A tyrosine on the face of a helix is the most distinctive residue of the site considered here on GlpE, a thiosulfate sulfurtransferase from the Terrabacteria group. The site also includes a phenylalanine, an asparagine and an arginine in helices, along with several loop residues.

The target sequence is: MKTISTTELETLLNADDSLNLIDVRETDEYAGGHIKQAKNVPLSEFGAKVDELDRSKPIHVICAAGGRSMNAAAYLDSLGFDVVNVDGGMMSWTGETV

The binder is a nanobody with the starting sequence: QLQLVESGGGLVQAGGSMRLSCAASGTIDSYEVGWHRQAPGKQRELVAKILLTLPTYDDSVKGRFTISRDNTKNTVYLQMNSLKVEDTAVYYCAARALDNTDEEYWGQGTQVTVSS

Folding the sequences together gives this model.
């Protein structure tokens, strides 16, 4: 399973605004500020929502600091997704938020 | 305030089977649930855990133990086959929240004794 930094993520987003990116934080955390391109898919609701995720290209996973995204990434990897974990999470993010 | 109650423990002959149950007082869908055990004089160790539908096992129990969950009953099971004397321990159920709280809840434990 591949891991990238938040700096690498920002570079990818600048080059491809349609990057497959999910934010697995809870809805209140997401509402408090998030990467514009990220879809919110809380880990606590993952069982109900995983079938809706895009499998056609690598899925990038971010959380607050890294623990929840690693759990989400391990689960998605077990289902056959091509997964990229974003190390450091939103706590390390220095790009724009909305 | 999730409460966890273990049951199903007892005395069993080596080579036998036993199923433990962990009944939760509420919905466990948003928790990683696992079984830990503690033998006399030893540290508590993870036996098995289940993240959504993904199980993980300690190497000492792979192929002999199976963790499963029934969300309609808010219950997690540990099926233990081919039991050995070294499996003798108090078995604890634990649940860790998958949200941002990192809440962790433990049961009181159930004794499993494997006799030769």
């Amino acid at each position: 399973m591949k891991t990238i930094s938040t700096t690498e993520l920002e570079t990818l987003l600048n080059a491809d605004d349609s990057l497959n990116l999910i934010d697995v934080r809870e809805t209140d955390e997401y509402a408090g500020g998030h990467i514009k391109q990220a879809k919110n898919v809380p880990l606590s609701e993952f069982g109900a929502k995983v079938d809706e995720l895009d499998r056609s290209k690598p899925i990038h996973v971010i959380c607050a600091a890294g623990g929840r995204s690693m759990n989400a990434a391990a689960y998605l990897d077990s289902l056959g997704f091509d997964v990229v974990n974003v190390d450091g999470g939103m706590m390390s993010w220095t790009g724009e938020t909305v | 305030q999730l409460q966890l109650v273990e049951s199903g423990g007892g005395l069993v002959q080596a080579g036998g089977s036993m199923r433990l149950s962990c009944a939760a007082s509420g919905t466990i869908d948003s928790y990683e649930v696992g079984w830990h055990r503690q033998a006399p004089g030893k540290q508590r160790e993870l036996v098995a855990k289940i993240l959504l539908t993904l199980p993980t096992y300690d190497d000492s129990v792979k192929g002999r133990f199976t963790i499963s969950r029934d969300n309609t009953k808010n219950t997690v099971y540990l099926q233990m086959n081919s039991l050995k004397v070294e499996d003798t321990a108090v078995y604890y159920c634990a649940a860790r929240a998958l949200d941002n709280t990192d809440e962790e809840y433990w049961g009181q434990g159930t004794q499993v004794t494997v006799s030769s």

Numbering runs sequentially along each chain. All structures and outcomes are computed predictions, and none is measured in the laboratory.

In the starting model, CDR2 lies against the target's helices: binder L51 meets N71, L52 meets F46 and Y75, T53 hydrogen-bonds to Y75, and L54 rests on A74, Y75 and S78. Binder S30 in CDR1 touches target S44, while L98, D99 and N100 in CDR3 touch target L43, E26 and E29, respectively. This design is the first running best.

## Design 1: L52->F and T53->K

With L52->F and T53->K in CDR2, the modelled interaction gets weaker. No reliable pose emerges. Lysine may disrupt the threonine's hydrogen bond to target Y75, but the two effects cannot be separated.

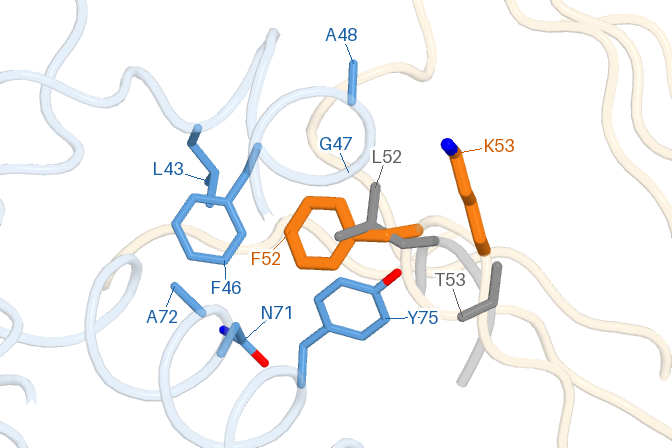
L52->F and T53->K near target F46 and Y75, with old side chains in gray, new ones in orange and target residues in blue. Throughout, dashed lines are the polar contacts of just the one model drawn; the text goes by what most predictions agree on, which may be fewer bonds.

## Design 2: T53->E

T53->E alone makes the modelled interaction much weaker. The binder cannot be placed with confidence. A long, charged glutamate is probably a poor replacement for the compact hydroxyl-bearing side chain that bonds to target Y75.

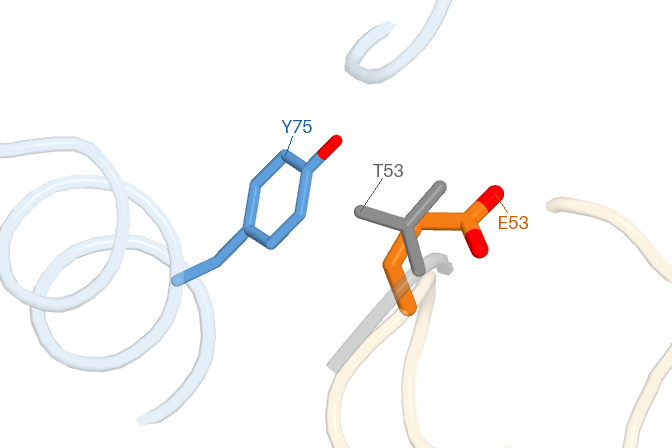
T53->E beside target Y75.

## Design 3: L52->F and N100->D

Pairing L52->F in CDR2 with N100->D in CDR3 makes the modelled interaction much stronger, and both enter the running best. F52 keeps the leucine's contacts with target F46 and Y75 and also reaches L43. Binder position 100 leaves target E29 and hydrogen-bonds to the backbone of G67. An aromatic ring plausibly fills the hydrophobic patch better, and a carboxylate suits a backbone amide, but neither substitution can take sole credit.

The pose also shifts. Binder L51 moves from target N71 to Y75, T53 gains target G47, D29 replaces S30 against target S44, and L98 leaves target L43.

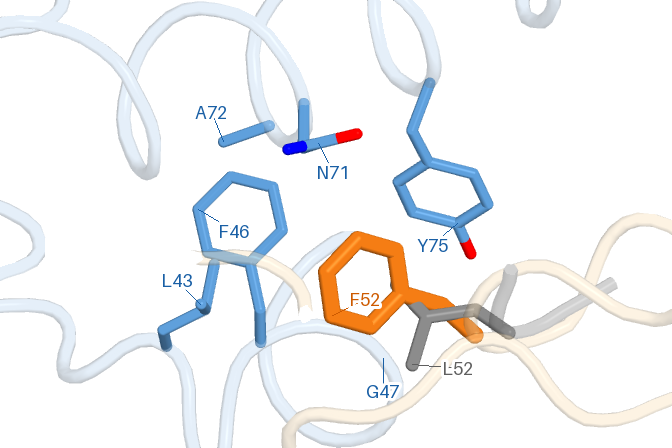
L52->F among target L43, F46 and Y75.

## Design 4: D29->Q

The modelled interaction gets weaker with D29->Q in CDR1. Glutamine rests against target S44 just as aspartate does, so the contacts do not explain the loss.

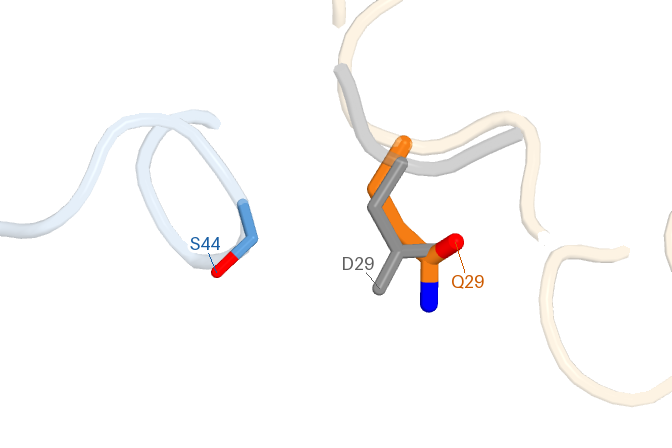
D29->Q beside target S44.

## Design 5: L54->H and R96->H

Together, L54->H in CDR2 and R96->H in CDR3 leave the modelled interaction much weaker. In the running best, L54 lies against target Y75 and R96 hydrogen-bonds to target N71, whereas this design has no dependable pose. Histidine is more polar than leucine and shorter than arginine, so either contact could suffer.

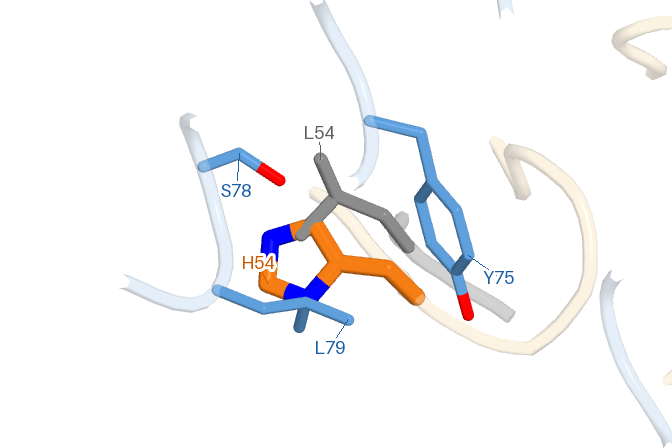
L54->H near target Y75, S78 and L79.

## Design 6: D29->L

D29->L weakens the modelled interaction. Contact with target S44 again persists. Since polar glutamine and nonpolar leucine both lose ground, added bulk may be unwelcome here.

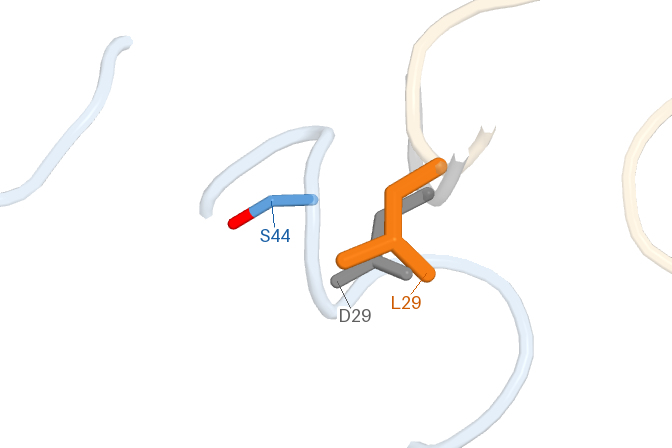
D29->L next to target S44.

## Design 7: S30->W and F52->L

When S30->W in CDR1 accompanies the reversion F52->L, the modelled interaction gets much weaker. No trustworthy pose results. Binder S30 only grazes target E26, L43 and S44, and tryptophan may crowd that space, while leucine removes the ring that spans target L43, F46 and Y75. Either could be responsible.

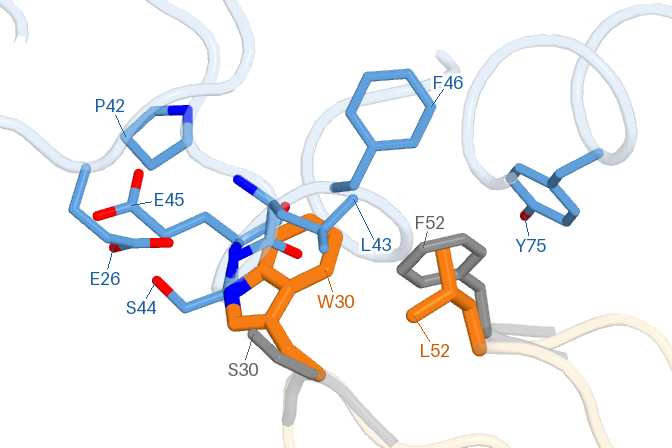
S30->W and F52->L laid onto the earlier design's pose, near target L43, S44, F46 and Y75.

## Design 8: D29->G

D29->G strengthens the modelled interaction and joins the running best. Glycine only brushes target L43 and S44, but its neighbour S30 gains a hydrogen bond to the S44 backbone. Removing the side chain may let CDR1 settle into this bond, a reading consistent with the losses for glutamine and leucine.

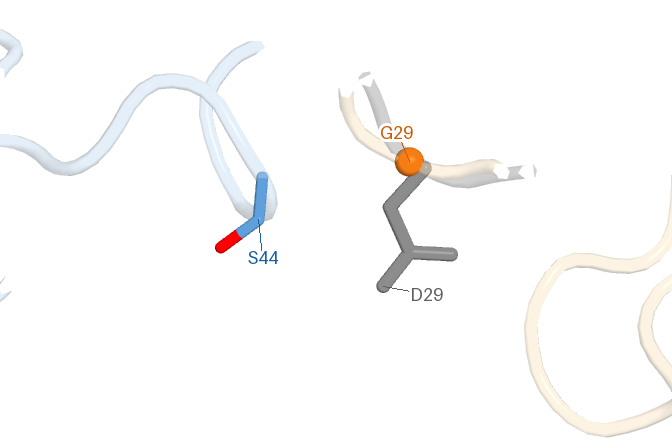
D29->G alongside target S44.

## Design 9: L54->T

With L54->T, the modelled interaction is essentially unchanged, and the running best keeps leucine. Threonine stays against target Y75 and adds a hydrogen bond to it, while binder S30 gains contact with target L43 and F52 with target G47. The new contacts may merely offset the loss of hydrophobic surface.

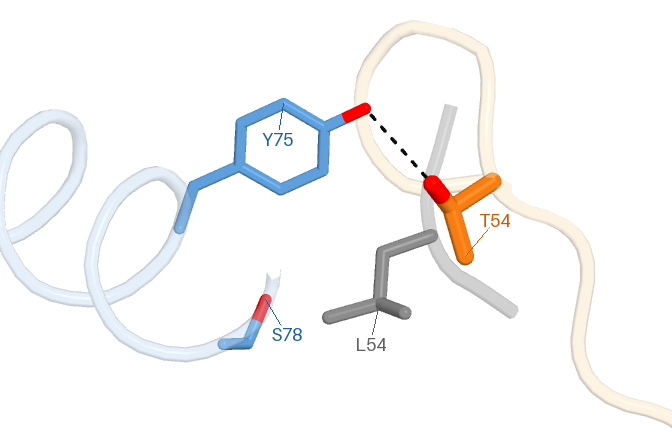
L54->T near target Y75 and S78.

## Design 10: L98->T and D99->E

The CDR3 substitutions L98->T and D99->E make the modelled interaction much weaker. Beforehand, L98 touches target N71 and D99 touches target R68; afterwards, the binder's placement is uncertain. One substitution shrinks a hydrophobic side chain and the other lengthens an acidic one, and this design cannot apportion the loss.

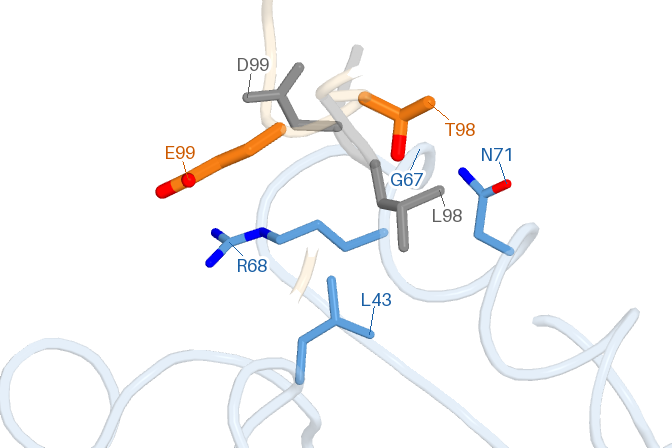
L98->T and D99->E laid onto the earlier design's pose, near target R68 and N71.

## Design 11: V33->M

The modelled interaction gets stronger with V33->M in CDR1, which is carried forward. Neither residue makes a consistent target contact, so the contacts offer no explanation. Methionine might support the binding loops through packing within the nanobody.

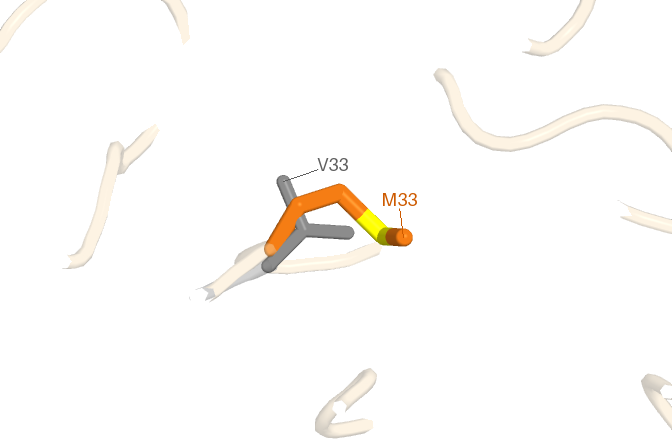
V33->M, with no target residue close enough to be drawn.

## Design 12: D99->I and D100->Y

A much weaker modelled interaction follows from D99->I and D100->Y. Binder position 99 leaves target R68 for E26 and L43. Position 100 gives up its bond to target G67, instead lying against target E26, D28 and E29 and hydrogen-bonding to D28.

The pose shifts back toward the starting arrangement: binder L51 returns from target Y75 to N71, T53 loses target G47, and S30 touches target S44 without its hydrogen bond. This suggests that one or both aspartates help hold the favored pose.

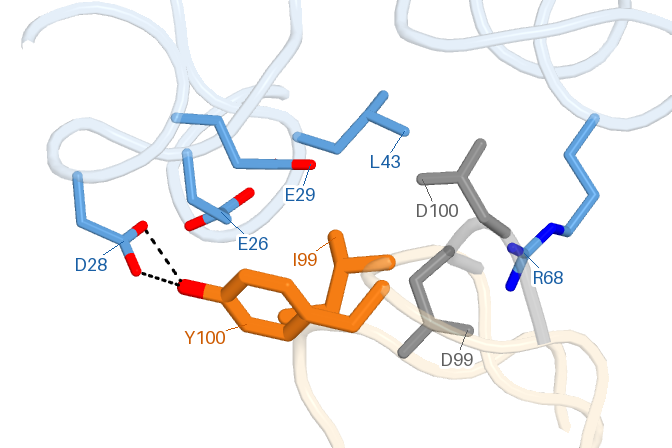
D99->I and D100->Y near target E26, D28, E29 and R68, with the old binder laid onto the new pose.

## Design 13: G29->I

G29->I greatly weakens the modelled interaction. Isoleucine presses against target S44, but binder S30 loses its bond to that residue's backbone and T53 loses target G47. As with the other side chains tried here, bulk appears to obstruct a more useful contact next door.

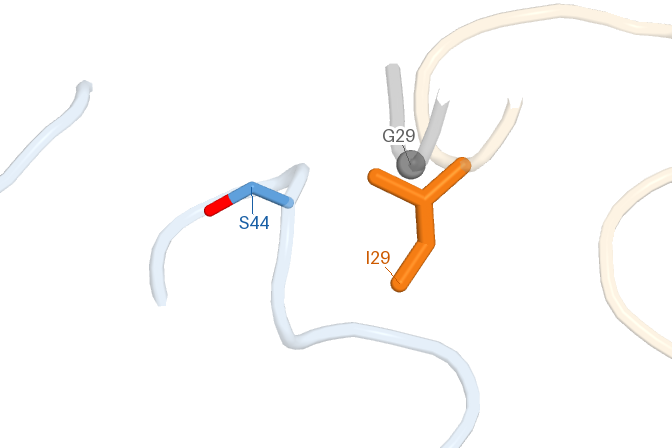
G29->I beside target S44.

## Design 14: D99->E

On its own, D99->E makes the modelled interaction much weaker. Glutamate still meets target R68, and binder L98 even gains target L43, so no lost contact accounts for the result. With charge conserved, the extra methylene may misplace the carboxylate. This substitution could suffice to explain the loss in design 10.

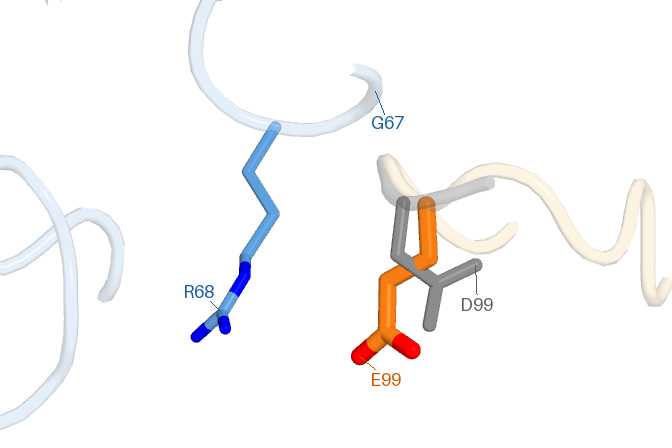
D99->E near target G67 and R68.

## Design 15: L54->Y and D100->M

Combining L54->Y with D100->M weakens the modelled interaction. Y54 keeps target Y75 and adds S78, and the backbone of binder L98 gains a hydrogen bond to target N71. M100, however, touches target G67 without the aspartate's hydrogen bond. That loss is a plausible cause, although the tyrosine may contribute.

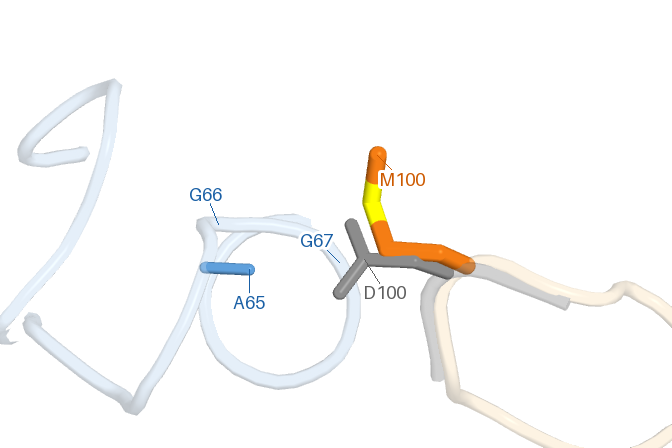
D100->M beside target A65, G66 and G67.

## Design 16: D99->T

The modelled interaction becomes much weaker with D99->T. Threonine scarcely reaches target R68 and N71, and two hydrogen bonds disappear, from binder S30 to target S44 and from binder R96 to target N71. Taken with the glutamate result, this suggests that both the charge and the length of aspartate matter beside the arginine.

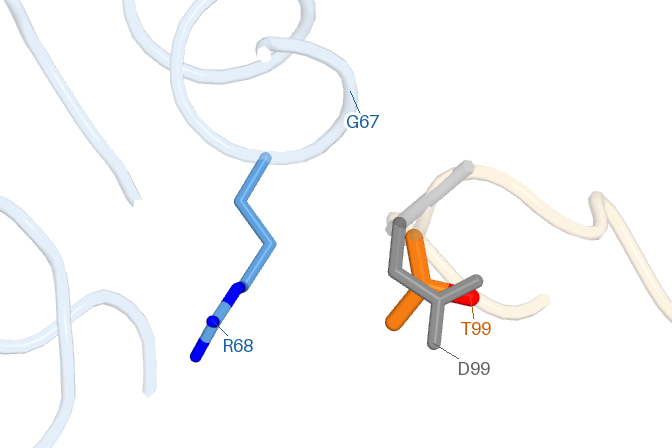
D99->T near target G67 and R68.

## Design 17: T53->V

T53->V leaves the modelled interaction much weaker. Threonine rests on target G47 and hydrogen-bonds to Y75, whereas valine only skims both. Because valine is nearly the same shape, with a methyl in place of the hydroxyl, the hydrogen bond is probably what matters.

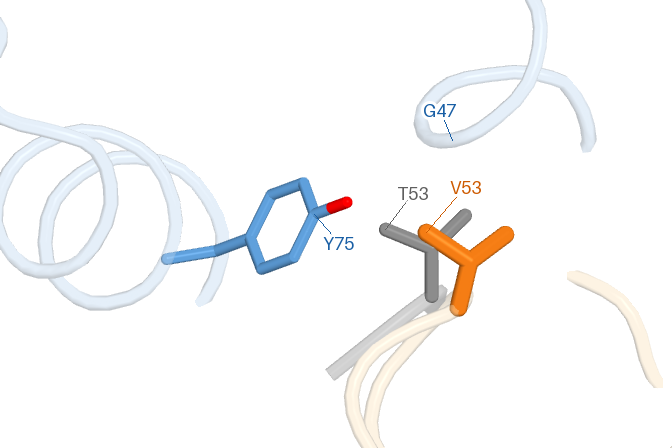
T53->V near target G47 and Y75.

## Design 18: R96->T

With R96->T, the modelled interaction gets weaker. The arginine's hydrogen bond to target N71 is lost, and threonine finds no lasting contact, presumably because it is too short. Binder S30 also loses its bond to target S44, suggesting that the loops depend on each other for placement.

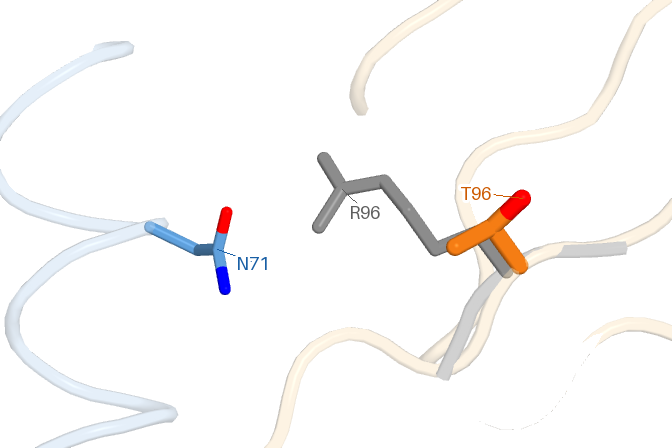
R96->T near target N71.

## What the predictions favor

The best design overall is design 11, which carries D29->G, V33->M, L52->F and N100->D. Its interface is confidently predicted, and its modelled interaction is much stronger than that of the start.

Its sequence is: QLQLVESGGGLVQAGGSMRLSCAASGTIGSYEMGWHRQAPGKQRELVAKILFTLPTYDDSVKGRFTISRDNTKNTVYLQMNSLKVEDTAVYYCAARALDDTDEEYWGQGTQVTVSS

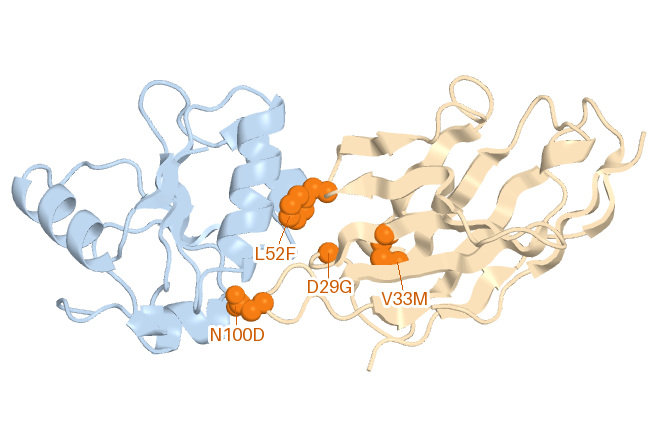
The whole final complex, with the target in pale blue, the binder in pale orange and side chains that differ from the start as orange spheres.

The predictions favor a CDR2 gathered around target Y75, with phenylalanine at binder position 52 spanning target L43, F46 and Y75, and a threonine hydroxyl at 53 bonding to the tyrosine. Binder L51 and L54 flank these, and threonine serves about equally well at 54. In CDR3, the favored residues are a long hydrogen-bond donor, R96, reaching target N71 alongside binder L98, and short acidic side chains at 99 and 100, facing target R68 and the G67 backbone. The evidence for binder F52, L98 and D100 comes only from paired substitutions. In CDR1, glycine at 29 appears to let S30 bond to the target S44 backbone, and methionine is preferred to valine at 33.

The same predictions argue against bulk at binder position 29, removing the hydroxyl at 53, shortening R96, or replacing either CDR3 aspartate, including the seemingly conservative exchange of D99 for glutamate.